An exposed strand edge asks a binder for well-aligned backbone hydrogen bonds, while a helix beside it, mixing greasy and charged side chains, asks for matching shape and charge. This site on the DUF5615 family PIN-like protein from Thermomicrobium sp. posed both problems at once.

The target sequence: MQRTAGSPHVLAFLRDESAPKPLADWLERRGHRVVSLTELLPPGSPDDAVVAVAAREALIVLTCDQHFRDRQRHQHVAFLVLDIRPPQELIAIMERVVELIEAHSSWCQRNDHPFRATLTRNKYTVCR

The starting minibinder, 75 residues long: MKKKVKKKKPKKKPKVTIYVEEDGIMIKPGARLSLWGPEDLLDFFEFYLEIIEIVKEVIERRKEKKKKKKKKKKK

Predicted structure:
Amino acid sequence: MQRTAGSPHVLAFLRDESAPKPLADWLERRGHRVVSLTELLPPGSPDDAVVAVAAREALIVLTCDQHFRDRQRHQHVAFLVLDIRPPQELIAIMERVVELIEAHSSWCQRNDHPFRATLTRNKYTVCR
Amino acid sequence: MKKKVKKKKPKKKPKVTIYVEEDGIMIKPGARLSLWGPEDLLDFFEFYLEIIEIVKEVIERRKEKKKKKKKKKKK
């Protein structure tokens, strides 16, 4: 991304407790928005409440719970599921793929398409 | 027999897997397509074209970065 004037695309995440704080801090330093789930809901809130808040606030659920995508029954939920171990490598992997994530989110917003993706150590899988 | 035509909904959800490396990007189907019916395959390839648009944006960003590095004259 070059610079200046018109804003680059800003990602907007709803981070649950499984997604590490250092990742949230890194994303914020890059200019992205990260809302902690505990700012909006009590601890232990069910997935249905998390999905409803994410939809209301137009946020992408950011989670390391690999079963989140399998347990979701909501057709329009937006998510990024992280399956990266060990956690020390998370930032390095994000540095490699963040431009793809930004482009993917930008495309989703332009096309009214829910953001749905899983990130592992070596691959980024986009889902309809 | 007057019938309002509705598109049949695909039974499978398409997935596309992207590998991002320093020197390139590789794109693959994220699912085994050999078991898919024709409507599912058409939906998959429409989705694949959408993912290609996303990857094109990433490639353009990398191209601009290389332009700036060339200006600095070191590789």
């Amino acid at each position: 991304m070059q610079r200046t004037a018109g804003s680059p695309h800003v990602l907007a995440f709803l981070r649950d407790e499984s997604a590490p704080k250092p990742l949230a801090d890194w994303l914020e330093r890059r200019g992205h928005r990260v809302v902690s789930l505990t700012e909006l809901l009590p601890p232990g809130s069910p997935d249905d409440a998390v999905v409803a808040v994410a939809a209301r606030e137009a946020l992408i659920v950011l989670t390391c719970d690999q079963h989140f995508r399998d347990r979701q029954r909501h057709q329009h939920v937006a998510f990024l599921v992280l399956d990266i171990r060990p956690p020390q490598e998370l930032i390095a992997i994000m540095e490699r793929v963040v431009e793809l994530i930004e482009a993917h989110s930008s495309w989703c917003q332009r096309n009214d398409h829910p953001f749905r993706a899983t990130l592992t150590r070596n691959k980024y899988t986009v889902c309809r | 027999m007057k019938k309002k035509v509705k598109k049949k909904k695909p039974k499978k959800k398409p997935k596309v897997t992207i590998y991002v490396e320093e020197d390139g990007i590789m794109i693959k189907p994220g699912a085994r397509l050999s078991l898919w019916g024709p409507e599912d395959l058409l939906d998959f390839f429409e989705f694949y074209l959408e993912i290609i648009e996303i990857v094109k944006e990433v490639i353009e960003r990398r191209k601009e970065k290389k332009k700036k590095k060339k200006k600095k004259k070191k590789k």

All structures and binding outcomes here were computed predictions, and none was measured.

The binder's first strand paired with the target strand Y124 to C127, and its helix lay across that strand and the target helix spanning R96 to R110. Each step edited the working design, meaning the best-ranked binder so far.

The first step combined V20A and E46S. On the binder's strand, V20 had rested against target V97, while E46 on the helix had no steady partner. The variant ranked worse. A20 only grazed target R96, V97 and N122, and S46 brushed target R128, so lost nonpolar packing at position 20 was the likelier cause.

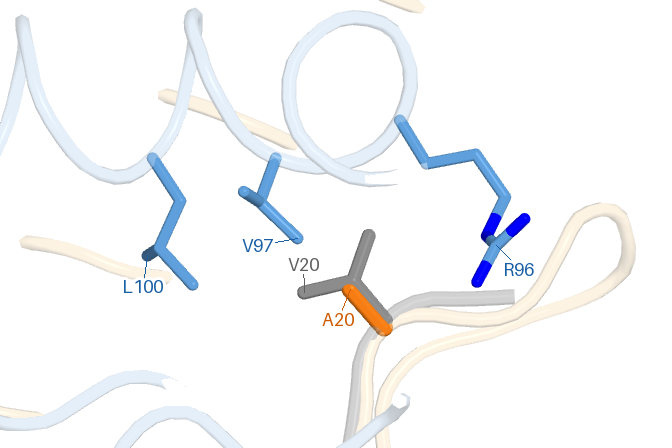
V20A is shown near target R96, V97 and L100, with the old side chain gray, the new one orange and target residues blue. In every panel, a dashed line is a polar contact in that particular model; a bond that most other predictions lack is treated as absent in the text.

Next came T17H, I18S, F47E and I51E. T17 had contacted target K123 and T125, I18 had met target L100 and Y124, and F47 and I51 had covered target V126, with F47 extending to C127 and R128. This ranked far worse, and the binder could not be placed reliably. Making three hydrophobic residues polar probably stripped the interface of its core.

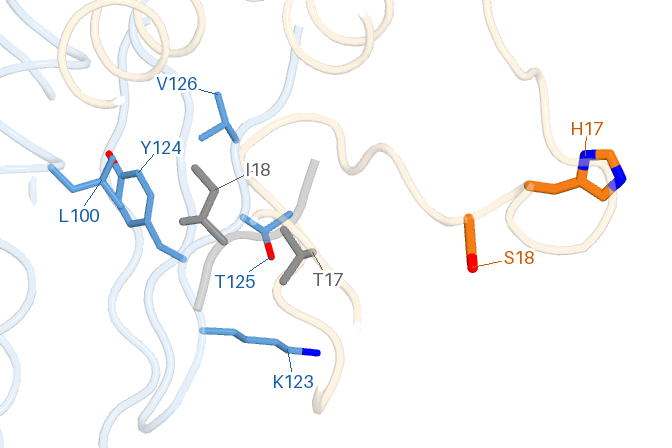
I18S and T17H are laid onto the earlier pose beside target L100, K123, Y124 and T125.

Step three made Y19S, V20W, D43Y and F47E. Y19 had lain against target N122 and K123, V20 against target V97, and F47 over target V126 to R128, while D43 had a salt bridge to that arginine. The ranking was far worse, with no dependable binding geometry. Crowding at position 20, charge at 47 or the missing bridge could each have contributed.

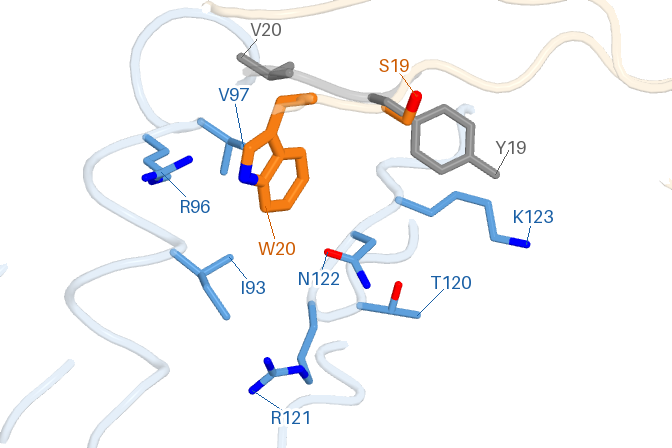
V20W and Y19S appear with target R96, V97, N122 and K123.

D43E and I59L lengthened the acid paired with target R128 and changed a helix residue with no steady target contact. The pair ranked worse. E43 held no lasting contact here, and neither did L59. The lost salt bridge may have been responsible, though an effect of L59 within the binder could not be excluded.

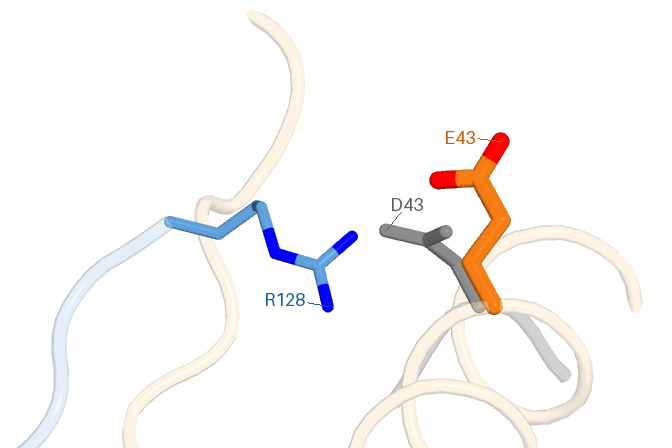
D43E is drawn beside target R128.

Step five joined V16A to E57R. V16 had shared a backbone hydrogen bond with target V126, and E57 a salt bridge with target R110. The result ranked far worse and had no trustworthy pose. Alanine can make the same backbone bond but favors strands less than valine, and R57 may have been repelled by the target arginine.

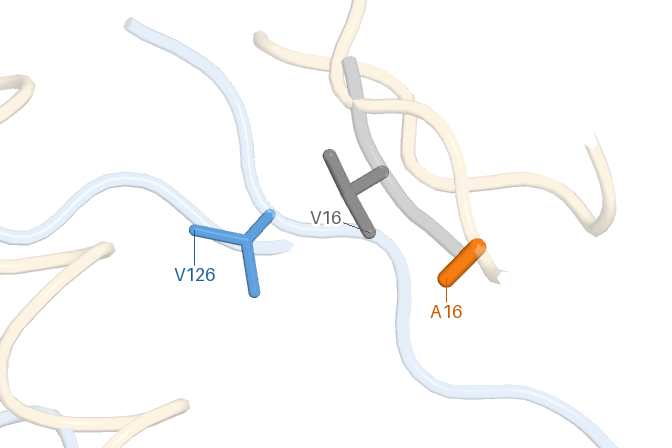
V16A is overlaid on the earlier pose next to target V126.

V16M then changed the same partner of target V126, alongside R62H at a residue that had only skimmed target R96 and E99. This too ranked far worse, leaving the binder's placement uncertain. Since R62 touched so little, suspicion fell on losing the β-branched valine, although the edits were not separated.

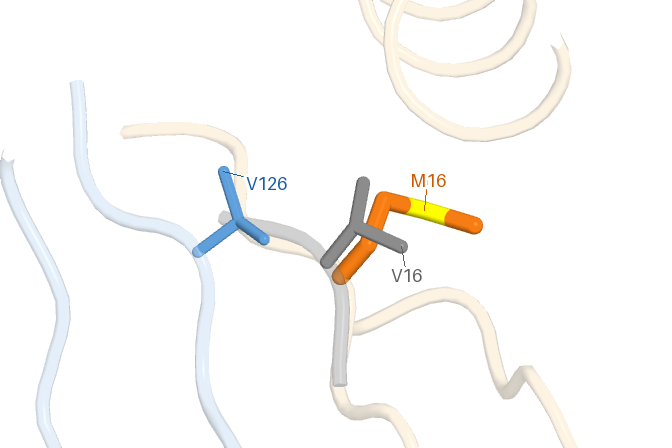
V16M is shown with target V126.

In step seven, V20D replaced the side chain lying on target V97, and E64D altered one with no steady partner. The design ranked far worse. D20 made only glancing contact with target R96, V97 and L100, and D64 stayed unengaged. Binder E57 gained target A103, while binder F47 lost target C127. A carboxylate is costly to dehydrate, which probably made it a poor neighbor for this greasy patch.

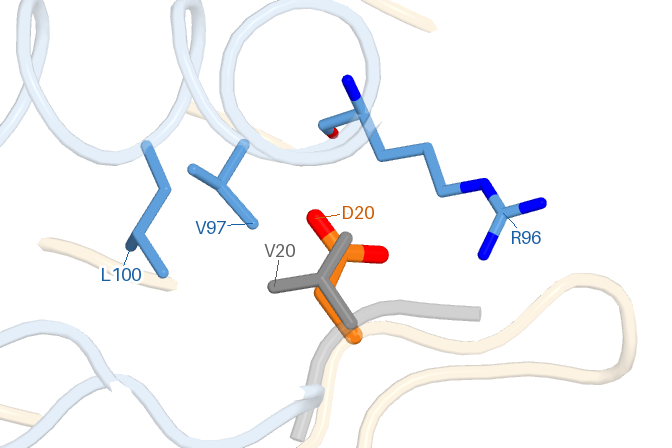
V20D appears among target R96, V97 and L100.

R61A and R62T edited adjacent helix arginines, the first bridged to target E102 and the second just within reach of target R96 and E99. They ranked far worse together. No reliable complex emerged, but losing the charge pair with the target's acidic patch was a plausible explanation.

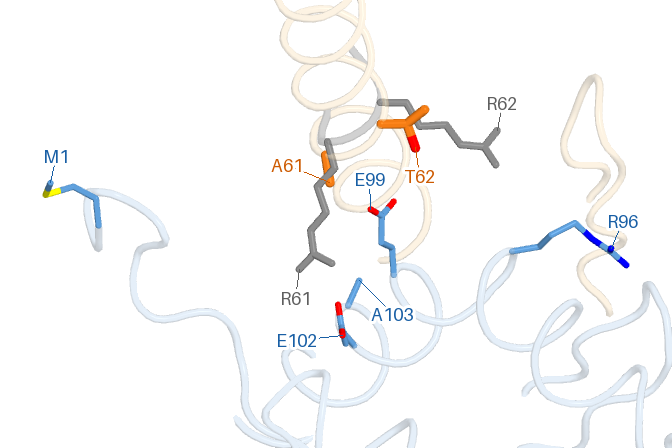
R61A and R62T are drawn with target R96, E99 and E102.

Step nine introduced V16I, D43W, E46D and F47W. V16 had paired with target V126, D43 had bridged to target R128, F47 had spanned both, and E46 had been free. The set ranked far worse, without a settled pose. Two tryptophans a helical turn apart may have crowded the end of the target strand, besides removing the salt bridge.

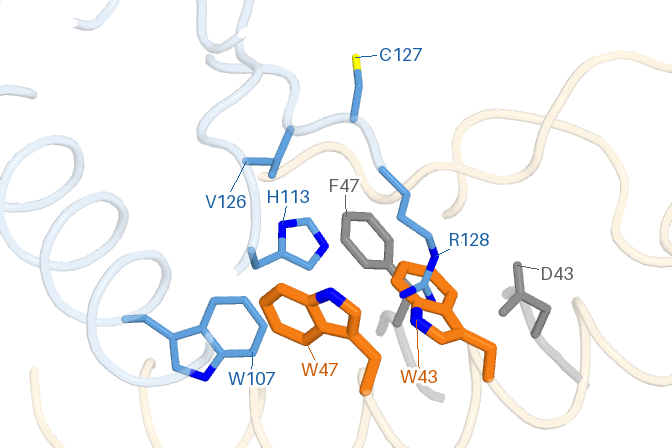
F47W and D43W are laid onto the earlier pose near target W107, V126, C127 and R128.

P14K, K15E, Y19M and I54K followed. P14 had bonded through its backbone to target R128, K15 had touched target T125 and C127, and Y19 target N122 and K123. I54 had nestled against target A103, H104 and W107. This variant ranked far worse and could not be positioned with confidence. Putting a charge into the niche of I54 was one likely cost.

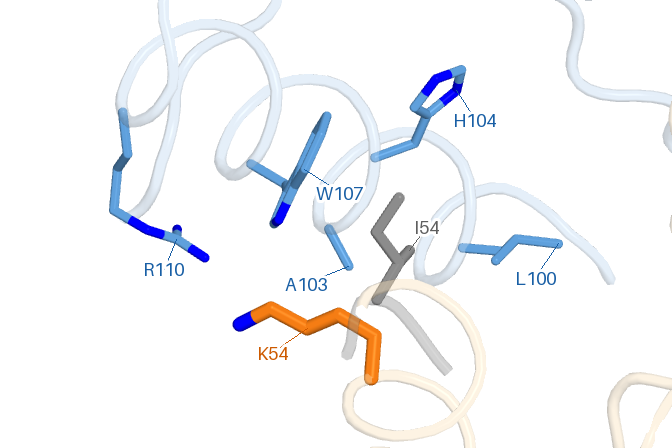
I54K is superposed on the earlier pose with target A103, H104 and W107.

Step eleven paired I51M with K65R. I51 had contacted target V126, and K65 had formed a salt bridge with target E99. The variant ranked better and replaced the starting sequence as the working design. M51 reached both V126 and W107 of the target, while R65 kept the bridge. Target W107 also gained packing from binder F47 and a hydrogen bond from binder E50, although binder T17 lost its bond to target T125 and F47 left target C127. The longer, flexible methionine probably helped the helix close around the indole ring, but the arginine may have shared the credit.

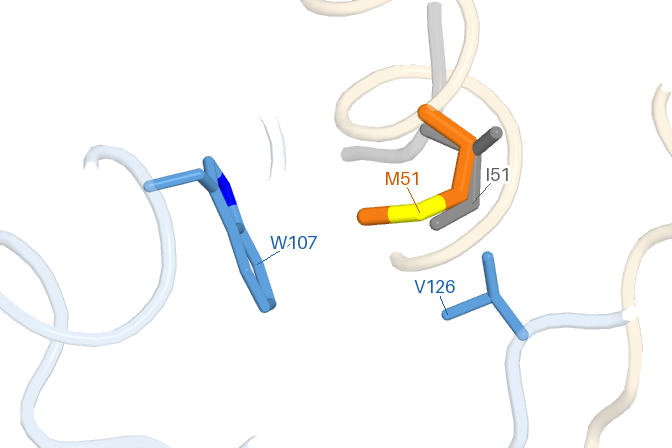
I51M is shown with target W107 and V126.

On that background came K15M, I54R, E57Q and R61S. K15 had lain on target T125 and C127, and I54 on target A103, H104 and W107. E57 by now only brushed target A103, while R61 met target E99 and E102, close to the like charge of target R30. The combination ranked far worse, with no credible pose. A charge at 54 and the loss of R61 were again suspects.

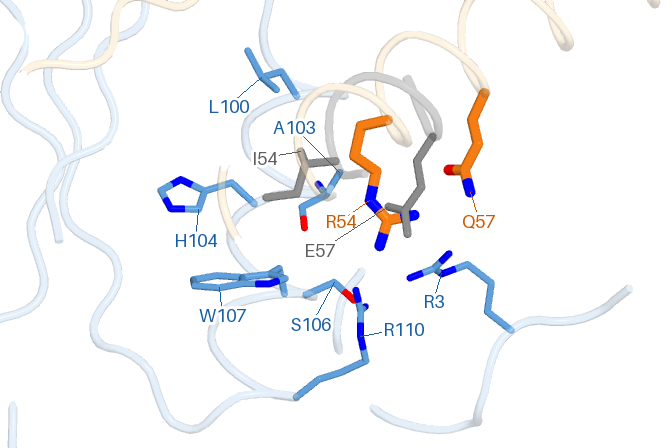
I54R and E57Q are placed on the earlier pose near target A103, H104, W107 and R110.

Step thirteen made M51G and R65Q, where M51 had touched target W107 and V126 and R65 had paired with target E99. It ranked far worse, and its geometry was unresolved. Glycine presumably left a cavity and loosened the helix, while glutamine gave up the charge pair.

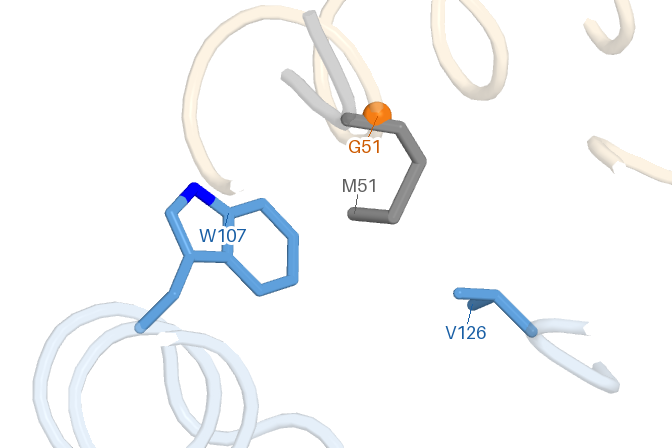
M51G appears beside target W107 and V126.

V16F, E57S, R61Q and R65S changed, respectively, the binder's partner for target V126, a faint contact with target A103, and the bridges to target E102 and E99. Again the ranking was far worse, with no dependable placement. Neutralizing both arginines could have accounted for it, as could an aromatic ring at position 16.

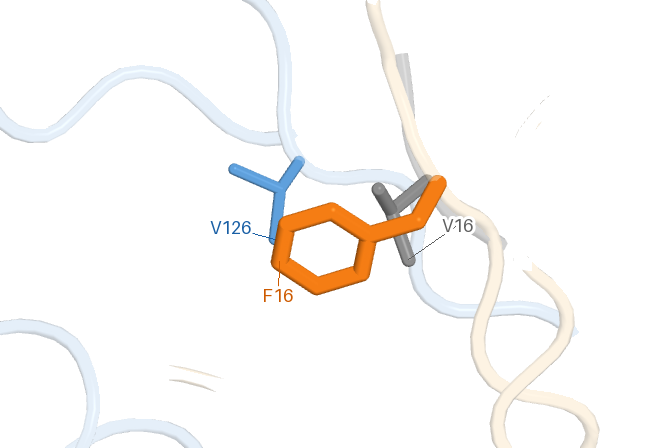
V16F is drawn next to target V126.

Step fifteen brought P14F, T17D, E22D and E57P. P14 had held target R128 through packing and a backbone bond, T17 had leaned on target K123, and E22 and E57 had grazed target R96 and A103, respectively. The variant ranked about the same and was not kept. F14 preserved both contacts, D17 kept target K123 and bonded to T125, D22 remained marginal, and P57 had no steady partner. Binder D43 lost its bonds to target R128, and binder R61 switched its bridge from target E102 to E99. Position 14 perhaps tolerated change because its hydrogen bond used the backbone. The contacts did not explain why a helix proline was accepted.

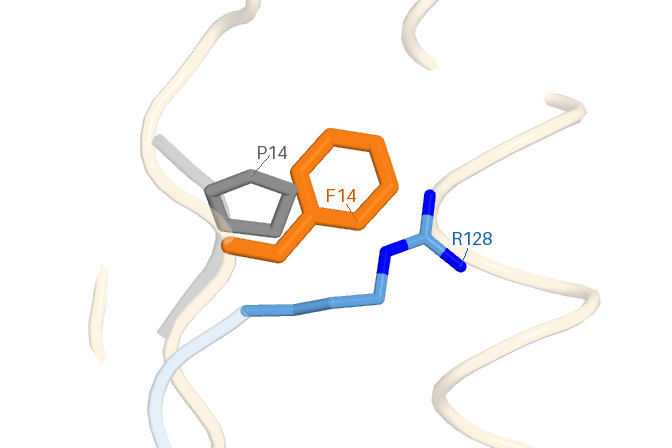
P14F is shown alongside target R128.

V16I, E21S, L42K and E57P came next. V16 had paired with target V126, E21 had hydrogen-bonded to target N122, L42 had no steady contact, and E57 had skimmed target A103. This ranked far worse. I16 kept the backbone bond and added packing on target V126, S21 merely brushed target R96, and K42 and P57 were unengaged. The binder also shifted: P14 let go of target R128 and K15 of target C127, while K13 and D40 found target R128 and D43 met target W107. The extra bulk at 16 may have displaced the end of the strand, though no edit was isolated.

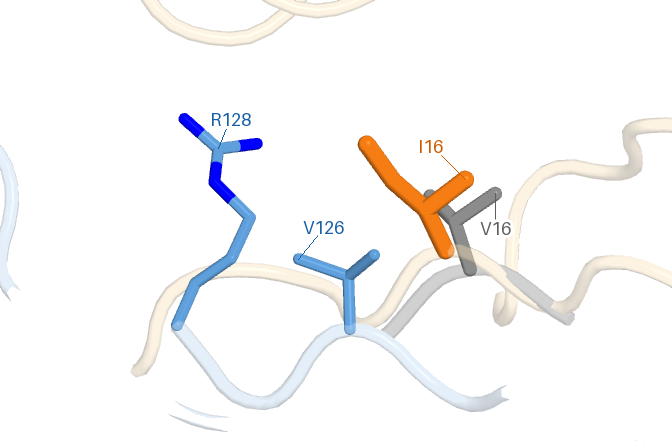
V16I appears with target V126 and R128.

Step seventeen combined K7D, K13I, Y19Q and D43E. K7 had no steady partner, K13 had grazed target Q75 and R128, Y19 had rested on target K123, and D43 had held target R128 by a salt bridge and a backbone hydrogen bond. The design ranked better, and all four edits were kept. Q19 retained target K123 and added a hydrogen bond to the backbone of target N122. E43 lay against target R128 and bridged to it, while D7 stayed free and I13 marginal. Binder T17 regained its bond to target T125, but K15 and I18 lost packing on target T125 and Y124, respectively, and binder K28 neared the like charge of target K123. The glutamine's new bond plausibly helped. D43E had lost its bridge in step four, so its value apparently depended on the surrounding sequence.

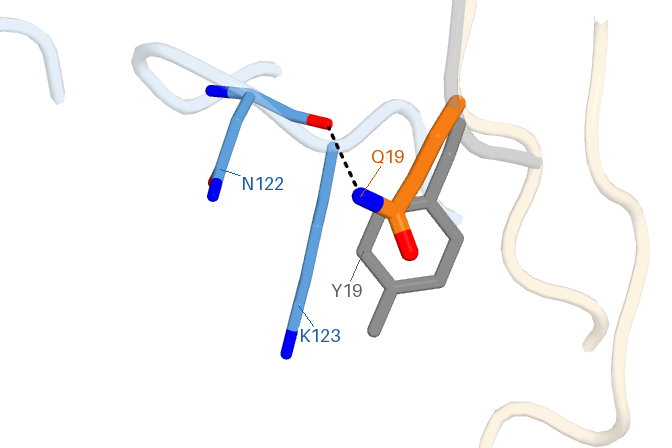
Y19Q is drawn with target N122 and K123.

That design was the best overall, ranking better than the start with a confidently predicted interface. It carried K7D, K13I, Y19Q, D43E, I51M and K65R.

Its sequence: MKKKVKDKKPKKIPKVTIQVEEDGIMIKPGARLSLWGPEDLLEFFEFYLEMIEIVKEVIERRKERKKKKKKKKKK

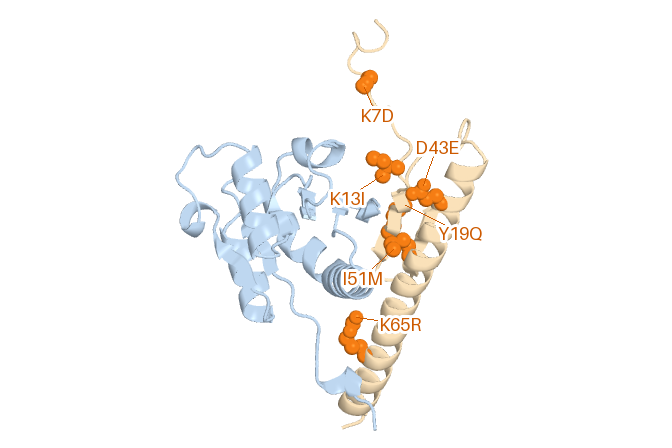
The whole final complex shows the target in pale blue, the binder in pale orange and the side chains changed from the start as orange spheres.

The predictions favored a binder whose backbone at positions 14, 16 and 18 paired with target R128, V126 and Y124. Along that strand they preferred valine at 16, branched hydrophobes at 18 and 20 against target L100 and V97, and hydrogen-bonding side chains at 17 and 19. On the binder's helix, they favored nonpolar F47, M51 and I54 around target W107 and V126, with E50 bonding to the tryptophan and V58 covering target L100. Complementary charges lined the rim: binder acids at 43 and, less consistently, 57 faced target R128 and R110, and arginines at 61 and 65 faced target E102 and E99.

The predictions disfavored replacing V16 or V20, putting charge at 47, 51 or 54, removing the side chain at 51, and neutralizing 61 or 65. Because every step changed several residues, those cautions were inferences from patterns across variants.